The starting design was a nanobody modelled against a largely helical face of a tetratricopeptide repeat-containing protein from Salinibacillus kushneri.

Target sequence: MYALSFLGTFCLSLGQLDESISNYSRVIKLAEETNMLDIKASSLMGKGKVLFKKELYNESLLLTQESYEIFLSIGSDDYHLLLHNIASIKMKIGDIRESLKFFNKCLEYYEKHDMYFNKASLQVMNYTKN

Starting nanobody: DVQLVESGGGLVHPGGSLRLSCAASGRTLSTLAMGWFRQAPGKDREFVAAIFWLAGITYYADSVQGRFTISRDNDKNSVYLQMNSLKPEDTAVYYCAASEDPERVEDPDEYDYWGRGTQVTVSS

Structure prediction before any mutation:
Amino acid sequence: MYALSFLGTFCLSLGQLDESISNYSRVIKLAEETNMLDIKASSLMGKGKVLFKKELYNESLLLTQESYEIFLSIGSDDYHLLLHNIASIKMKIGDIRESLKFFNKCLEYYEKHDMYFNKASLQVMNYTKN
Amino acid sequence: DVQLVESGGGLVHPGGSLRLSCAASGRTLSTLAMGWFRQAPGKDREFVAAIFWLAGITYYADSVQGRFTISRDNDKNSVYLQMNSLKPEDTAVYYCAASEDPERVEDPDEYDYWGRGTQVTVSS
Repeated sequence: MYALSFLGTFCLSLGQLDESISNYSRVIKLAEETNMLDIKASSLMGKGKVLFKKELYNESLLLTQESYEIFLSIGSDDYHLLLHNIASIKMKIGDIRESLKFFNKCLEYYEKHDMYFNKASLQVMNYTKN
Repeated sequence: DVQLVESGGGLVHPGGSLRLSCAASGRTLSTLAMGWFRQAPGKDREFVAAIFWLAGITYYADSVQGRFTISRDNDKNSVYLQMNSLKPEDTAVYYCAASEDPERVEDPDEYDYWGRGTQVTVSS
């Protein structure tokens, strides 16, 4: 299972989008069969990123939101990784108000954890939208 | 916006069963969780059950665990509450609710949309 997750991420970094999707999909299936929610959520997030690069935004949103729901349900701090992704997808599909809502949630998270680089990027984006 | 309509309430004897339905209209991809809350006369609204819409993960109040089952039907934009082994203390108005971003699914303040409620009465 971890080897397939690695291959998914590796194929994405090489731009092999269809193979990356195939690897993530196999991990998702195995994680479901073994009830490993953290791995399922991470693989859904990875597959969502690949779908975003393929400009399949509605499909990307469904997987990305499912990942977010799982991380919230298991109390994982990794939910924050989805905030920027959801905001970016919603911007592409034209849901600007919801996109800003999630960018602000991401900013609040990084302010709490003092993540300087990401905070600066979000503040610039928020300013240009207003 | 999301509009929620509950149905299926009624009068049953103790030990009986009821199935509540909540139909959502206007639902978007923004809704992440749906839940059931109940309010007895003179009491605060209390959590009964919730389900994450895409993940299908469910939560139950301790008082209903094992007796009630929440489920969803994506095609009908509906959520259901199967209530078995009903007790007089289950008597309340039952409300369906939807949340766009629930951090705590048991907290009514986390829910953005509410139905009008349906009465459930468990009496001898």

Numbering is sequential along each chain and follows no antibody scheme. All structures and effects on binding were computed, and none was measured.

In CDR1, L29 made a backbone hydrogen bond to target Q65, and L32 lay against target Q65, Y68 and E69. CDR2 covered the target helix from L62 to S73 with F52, L54, I57 and Y59, while the backbones of L54 and A55 bonded to target E69. In CDR3, E100 paired with target K101 but sat near the like-charged E98, and D101 engaged target Y68 and K105. Each variant was made from the best design at that point, the parent sequence.

## S30→H

The S30→H variant was built from the starting design and was predicted to be the stronger binder. Serine had only grazed target K90, D95 and E98. Histidine rested against all of them and hydrogen-bonded to K90 and D95. In this setting, a longer side chain able to donate and accept hydrogen bonds plausibly suited the mixed charges. H30 was carried forward.

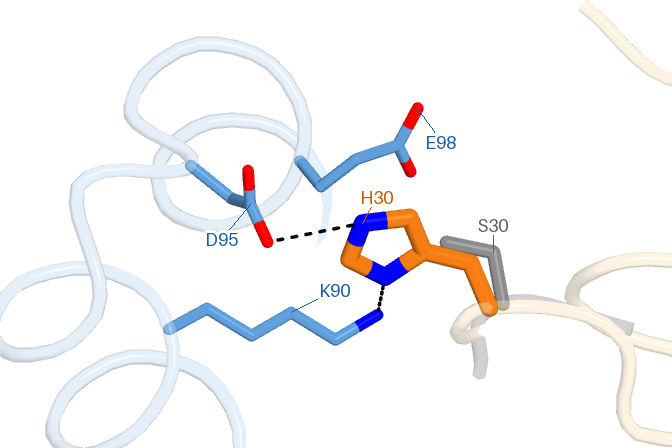
S30→H beside target K90, D95 and E98, with the old side chain gray, the new one orange and target residues blue. Each close-up shows one of several predicted models, with close polar atoms joined by dashes; some don't hold up in repeat predictions, and the text doesn't count them.

## L29→S, I57→L, D101→Q

Together, L29→S, I57→L and D101→Q weakened predicted binding. S29 gave up leucine's contact with target L61, while L57 kept target I70 and S73 and added L37. Q101 lay along target K101, F102 and K105, without aspartate's salt bridge to K105 or bond to Y68. Binder H30 also lost its bond to target D95. New bonds from CDR3 to target Y68 and Y79 apparently did not compensate, and the parent stayed.

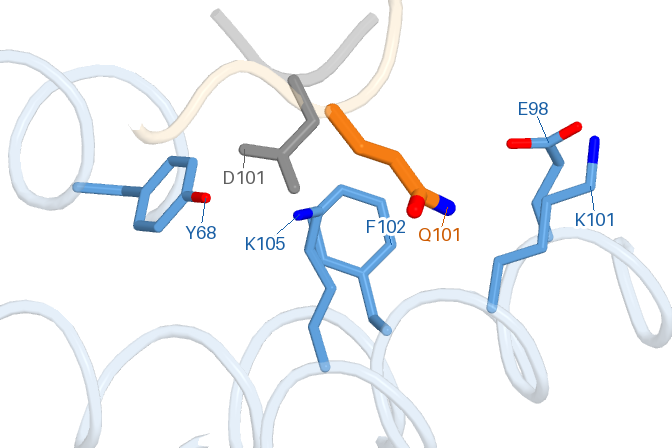
D101→Q with target Y68, E98, K101, F102 and K105.

## D101→N, P102→V

For D101→N with P102→V, the model indicated improved binding. Asparagine traded the salt bridge to target K105 for a backbone hydrogen bond, let go of Y68, bonded to E98 and leaned on F102. A neutral amide may sit more easily than a carboxylate beside E98. Where proline had skimmed target L72, V102 bonded through its backbone to Y68. Binder L29 gained target N58 and L62, although H30 left D95 and E98. Both mutations were kept, their contributions unseparated.

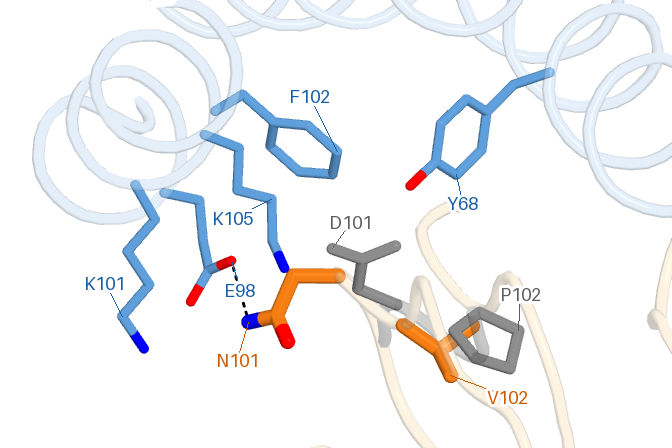
D101→N and P102→V with target Y68, E98, K101, F102 and K105.

## L29→E, H30→E, F52→T

The variant combining L29→E, H30→E and F52→T was predicted to bind far more weakly than the parent sequence, and was dropped. It could not be placed reliably, so only the old contacts offered clues. Glutamates replaced residues that had touched target L61, adding negative charge near D95 and E98. Threonine probably could not cover target E69, L72 and S73 as phenylalanine had.

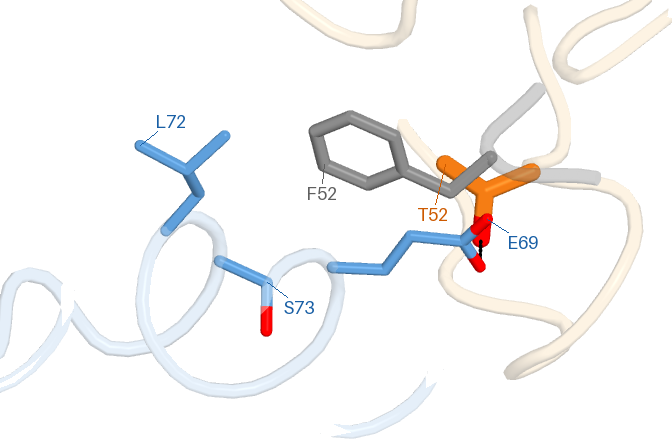
F52→T with target E69, L72 and S73.

## N101→Y

On its own, N101→Y greatly weakened predicted binding. Asparagine's contacts with target E98, F102 and K105 disappeared as the nanobody took another pose, in which tyrosine lay against the target's K49, F52, N85 and I89 and bonded to N85. The original site probably suited a compact polar group better than a bulky ring. N101 stayed.

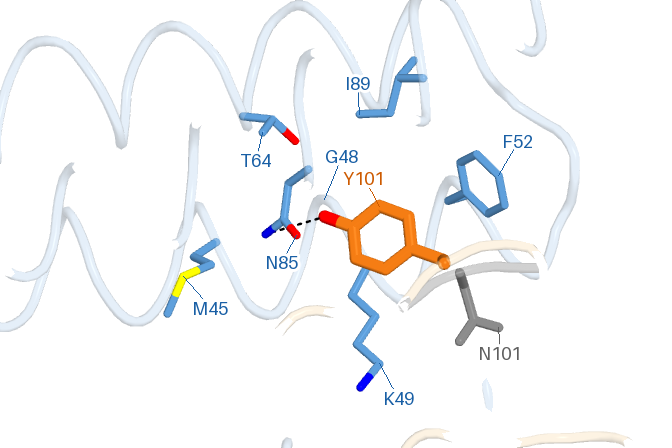
N101→Y with target M45, G48, K49, F52, T64, N85 and I89, the old binder laid onto the new pose.

## L29→H, E103→M, E110→Y

The prediction for L29→H, E103→M and E110→Y was severely impaired binding. No dependable pose emerged. In the parent, L29 had lain on target N58, L61 and L62, E103 had bonded to target Y79, and E110 had brushed target K105. Methionine is a poor hydrogen-bond partner, and removing acids near K105 may have hurt too. None was retained.

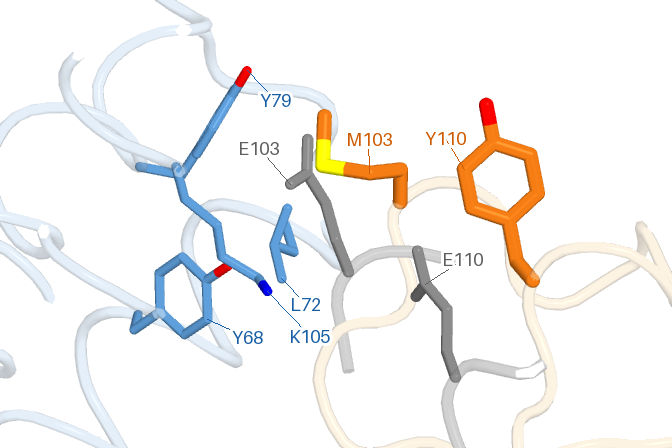
E103→M and E110→Y with target Y68, L72, Y79 and K105.

## H30→S, E100→A

Built from the same parent, the H30→S, E100→A variant was computed to be much the weaker binder. Serine lost histidine's bond to target K90 and contact with L61, and binder L29 slipped from target L61 and Q65. Alanine removed an apparent repulsion from target D95 and E98 but made only glancing contacts. That relief and a new salt bridge from binder D112 to target K101 did not rescue the pair, which was set aside.

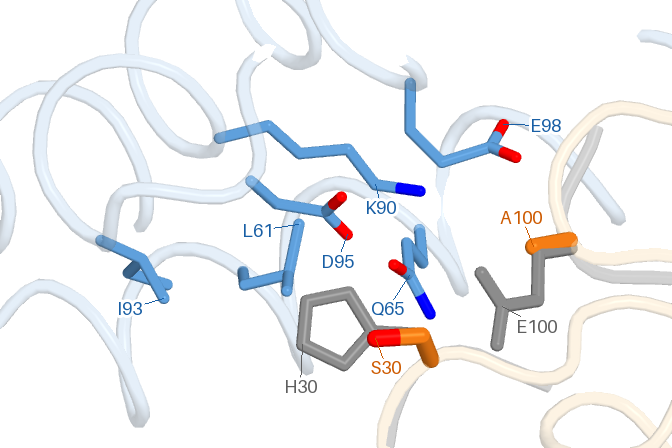
H30→S and E100→A with target L61, Q65, K90, I93, D95 and E98.

## L29→K, T31→H, V102→I

The combined effect of L29→K, T31→H and V102→I was to weaken predicted binding sharply. Lysine left leucine's site on target N58, L61 and L62 to pair with D95, while binder R27 lost its own salt bridge to D95. H31 found no lasting partner where threonine had grazed target Q65 and E69, and I102 preserved the backbone bond to target Y68. CDR1 appeared to have been unsettled, and the parent was kept.

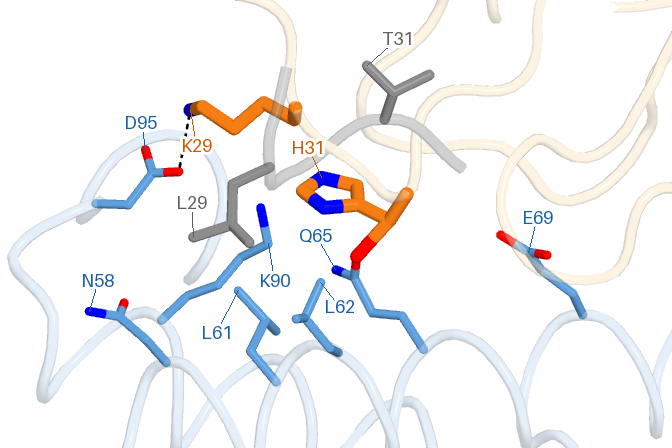
L29→K and T31→H with target N58, L61, L62, Q65, E69, K90 and D95.

## L32→A, F52→K, A55→Y

For L32→A, F52→K and A55→Y, the model reported heavily impaired binding. Its placement was uncertain. Alanine presumably could not fill leucine's space against target Q65, Y68, E69 and F102. Lysine removed the ring lying over target L72, and tyrosine may have crowded the turn where A55 had bonded to target E69. The variant was discarded.

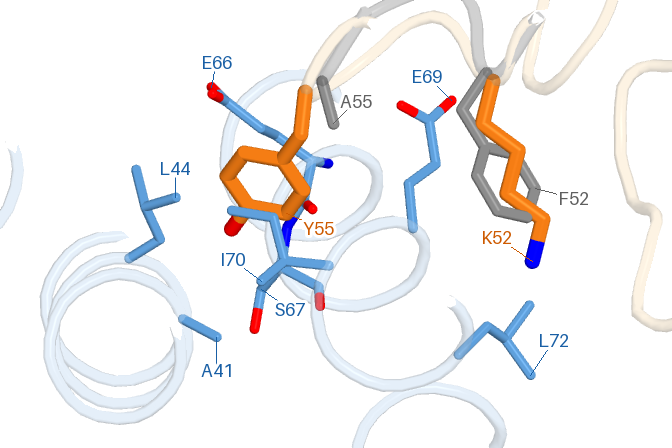
A55→Y and F52→K with target A41, L44, E66, S67, E69, I70 and L72, the variant laid onto the earlier design's pose.

## L32→T, N101→Q

The L32→T, N101→Q variant came out as a far weaker predicted binder and went no further. The changes looked modest, yet no convincing complex formed. Threonine is shorter and more polar than the leucine that had met target Y68 and F102, and glutamine's extra carbon may have misplaced the amide that had bonded to target E98. Either could have been responsible.

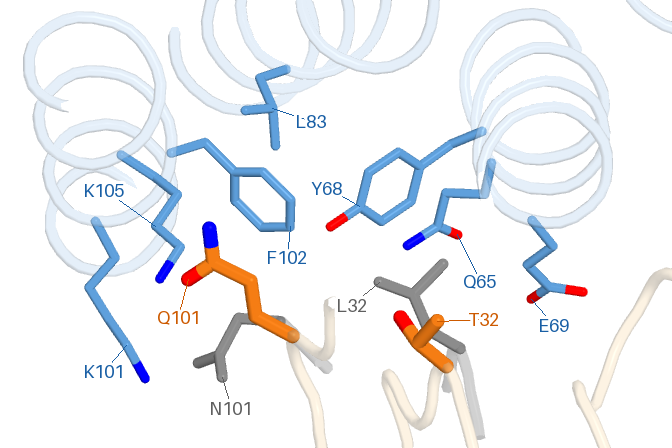
N101→Q and L32→T with target Q65, Y68, E69, L83, K101, F102 and K105.

## H30→F, E100→Y

Introducing H30→F and E100→Y weakened modelled binding greatly. The nanobody shifted pose. F30 had no stable contact to replace histidine's with target L61 and K90, and Y100 moved from the vicinity of target D95 and E98 to M45, D78 and L81, bonding to D78. These large rings may have been ill suited to the original charged patch. Neither was kept.

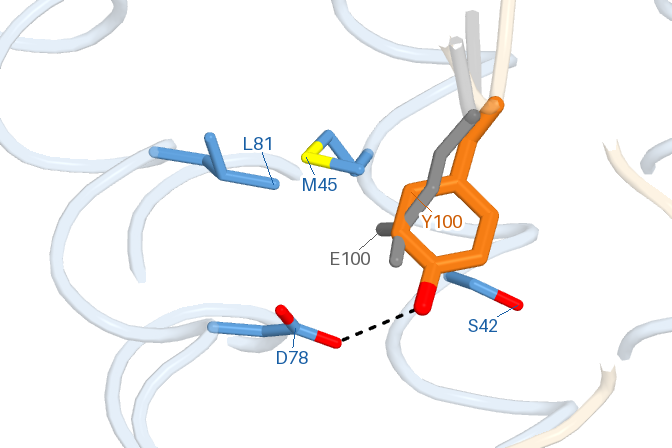
E100→Y with target S42, M45, D78 and L81, the old binder laid onto the new pose.

## F52→T, A55→L, Y59→N

The computed result for F52→T, A55→L and Y59→N was badly impaired binding. The model settled on no trustworthy arrangement. Y59 had only skimmed target S73, so the likelier causes were the loss of phenylalanine's cover over target E69, L72 and S73, or leucine's bulk in the turn bonded to E69. The parent sequence was unchanged.

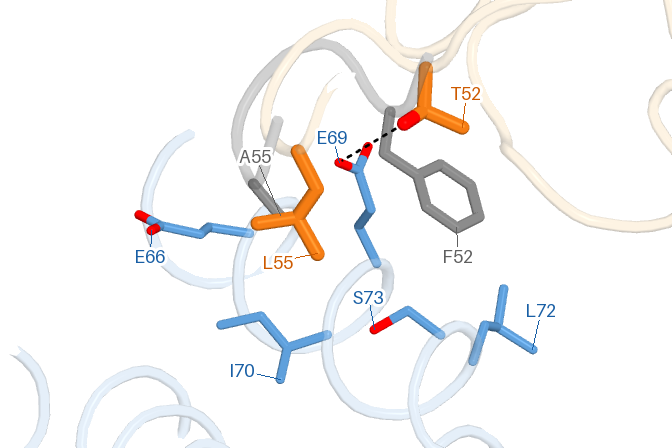
A55→L and F52→T with target E66, E69, I70, L72 and S73.

## F52→W, L54→R, I57→T

The F52→W, L54→R, I57→T variant was predicted to bind more strongly than its parent. Tryptophan kept an aromatic face on target E69, L72 and S73. Arginine gave up leucine's contact with target L62, but still lay along Q65 and E66, retained the backbone bond to E69 and added a salt bridge to it. Threonine added a hydrogen bond to target S73, and binder A55 settled against target E69 and I70. The loop seemed better matched to this acidic, partly polar helix, and the whole set was carried forward, with no mutation isolated.

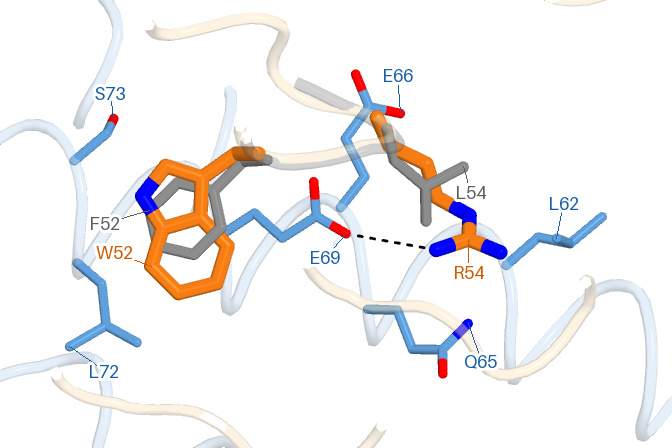
L54→R and F52→W with target L62, Q65, E66, E69, L72 and S73.

## H30→G, S99→A, E100→V

In the new parent, H30→G, S99→A and E100→V drastically weakened predicted binding. There was no reliable pose to inspect. Glycine removed the side chain touching target L61 and K90, S99 had lacked a regular partner, and valine replaced the acid near target D95 and E98. The old contacts did not account for so large a loss. The mutations were dropped.

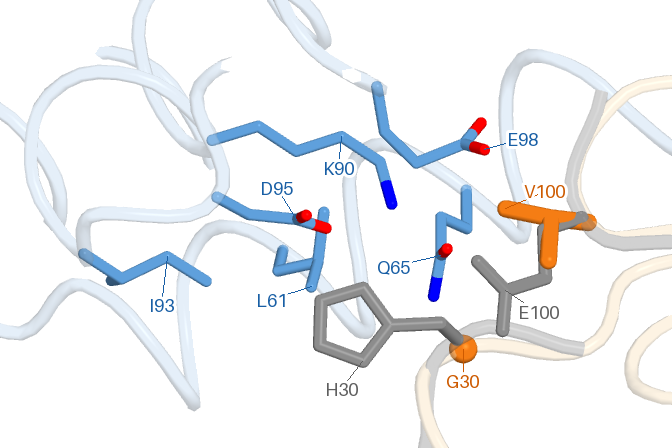
E100→V and H30→G with target L61, Q65, K90, I93, D95 and E98, the variant laid onto the earlier design's pose.

## L29→P

For L29→P, the model gave essentially unaltered binding. Proline only brushed target L62 and Q65, giving up leucine's packing on N58, L61 and L62 and its backbone bond to Q65. Binder R54 picked up a hydrogen bond to target Q65, perhaps compensating. Leucine's contacts thus looked dispensable in this parent, though L29 was retained.

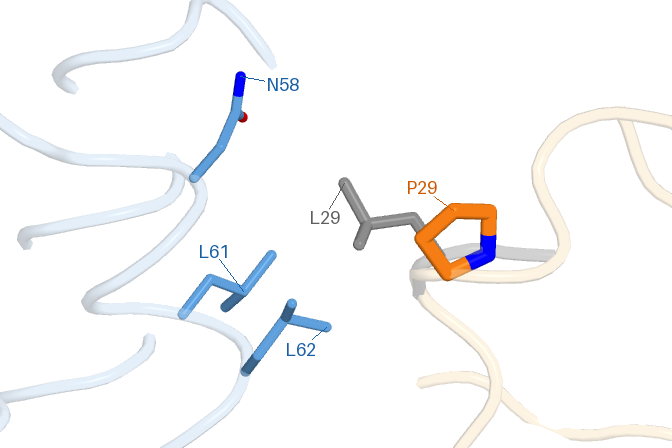
L29→P with target N58, L61 and L62.

## E100→V, V105→P

The E100→V, V105→P variant was modelled as a far weaker binder and was not adopted. It could not be positioned with confidence. E100 had sat near like charges on target D95 and E98, and V105 had no persistent target contact, so lost contacts explained little. Proline or the branched valine may have distorted CDR3.

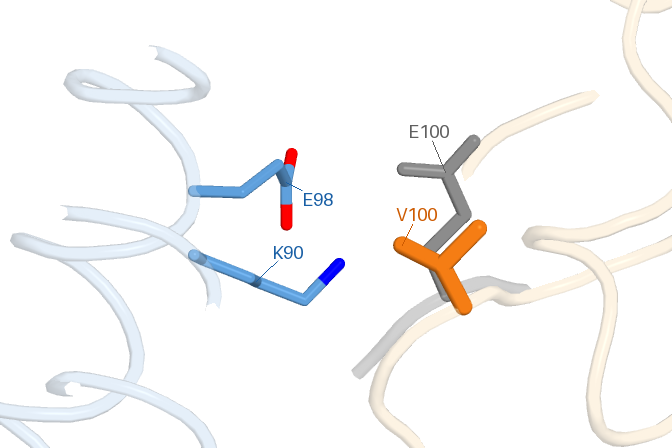
E100→V with target K90 and E98, the variant laid onto the earlier design's pose.

## H30→G

Alone, H30→G left predicted binding about as it was. Glycine lost the contact with target L61 and the bond to K90, but binder E100 formed a salt bridge with K90, and binder R27 no longer sat near that like charge. Histidine's early benefit therefore seemed to depend on context, and the earlier loss with H30→G, S99→A and E100→V more likely involved the CDR3 mutations. H30 stayed.

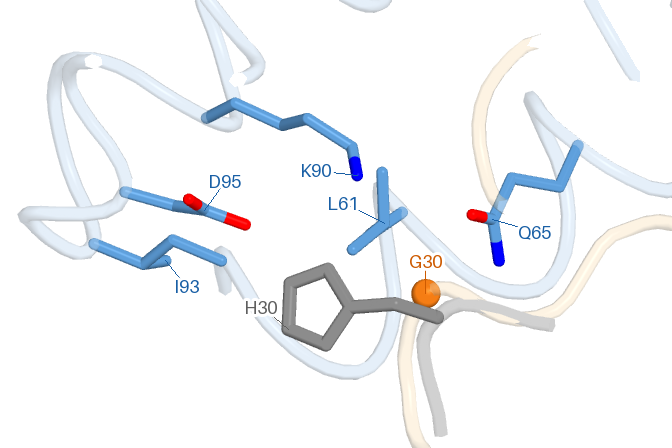
H30→G with target L61, Q65, K90, I93 and D95.

## What the predictions favored

The best design carried S30→H, F52→W, L54→R, I57→T, D101→N and P102→V. It was predicted to bind far better than the start, with a confidently modelled interface.

Final nanobody: DVQLVESGGGLVHPGGSLRLSCAASGRTLHTLAMGWFRQAPGKDREFVAAIWWRAGTTYYADSVQGRFTISRDNDKNSVYLQMNSLKPEDTAVYYCAASENVERVEDPDEYDYWGRGTQVTVSS

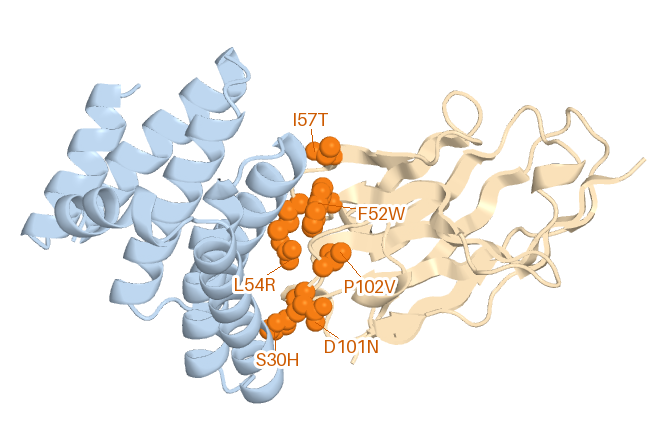
The final complex, with the target pale blue, the binder pale orange and side chains that differ from the start as orange spheres.

The predictions favored covering the target helix from Q65 to S73, with backbone bonds from binder residues 53 to 55 converging on target E69. The preferred binder had an aromatic at 52 over target L72, arginine at 54 against E69, a small residue at 55, a hydroxyl at 57 for S73 and leucine at 32 against Y68. Most of these preferences were inferred from grouped mutations.

In CDR3, they favored a compact neutral amide at 101 between target E98, F102 and K105, a backbone bond from 102 to target Y68, and an acid at 103 near target K105. Positions 29 and 30 were more forgiving, tolerating proline and glycine respectively.

The clearest thing to avoid was tyrosine at 101. Variants that shrank L32, removed the ring at 52 or enlarged A55 also fared very badly in the model. So did every variant replacing E100, although it was never changed alone, so the predictions favored keeping that glutamate despite its acidic neighbors on the target.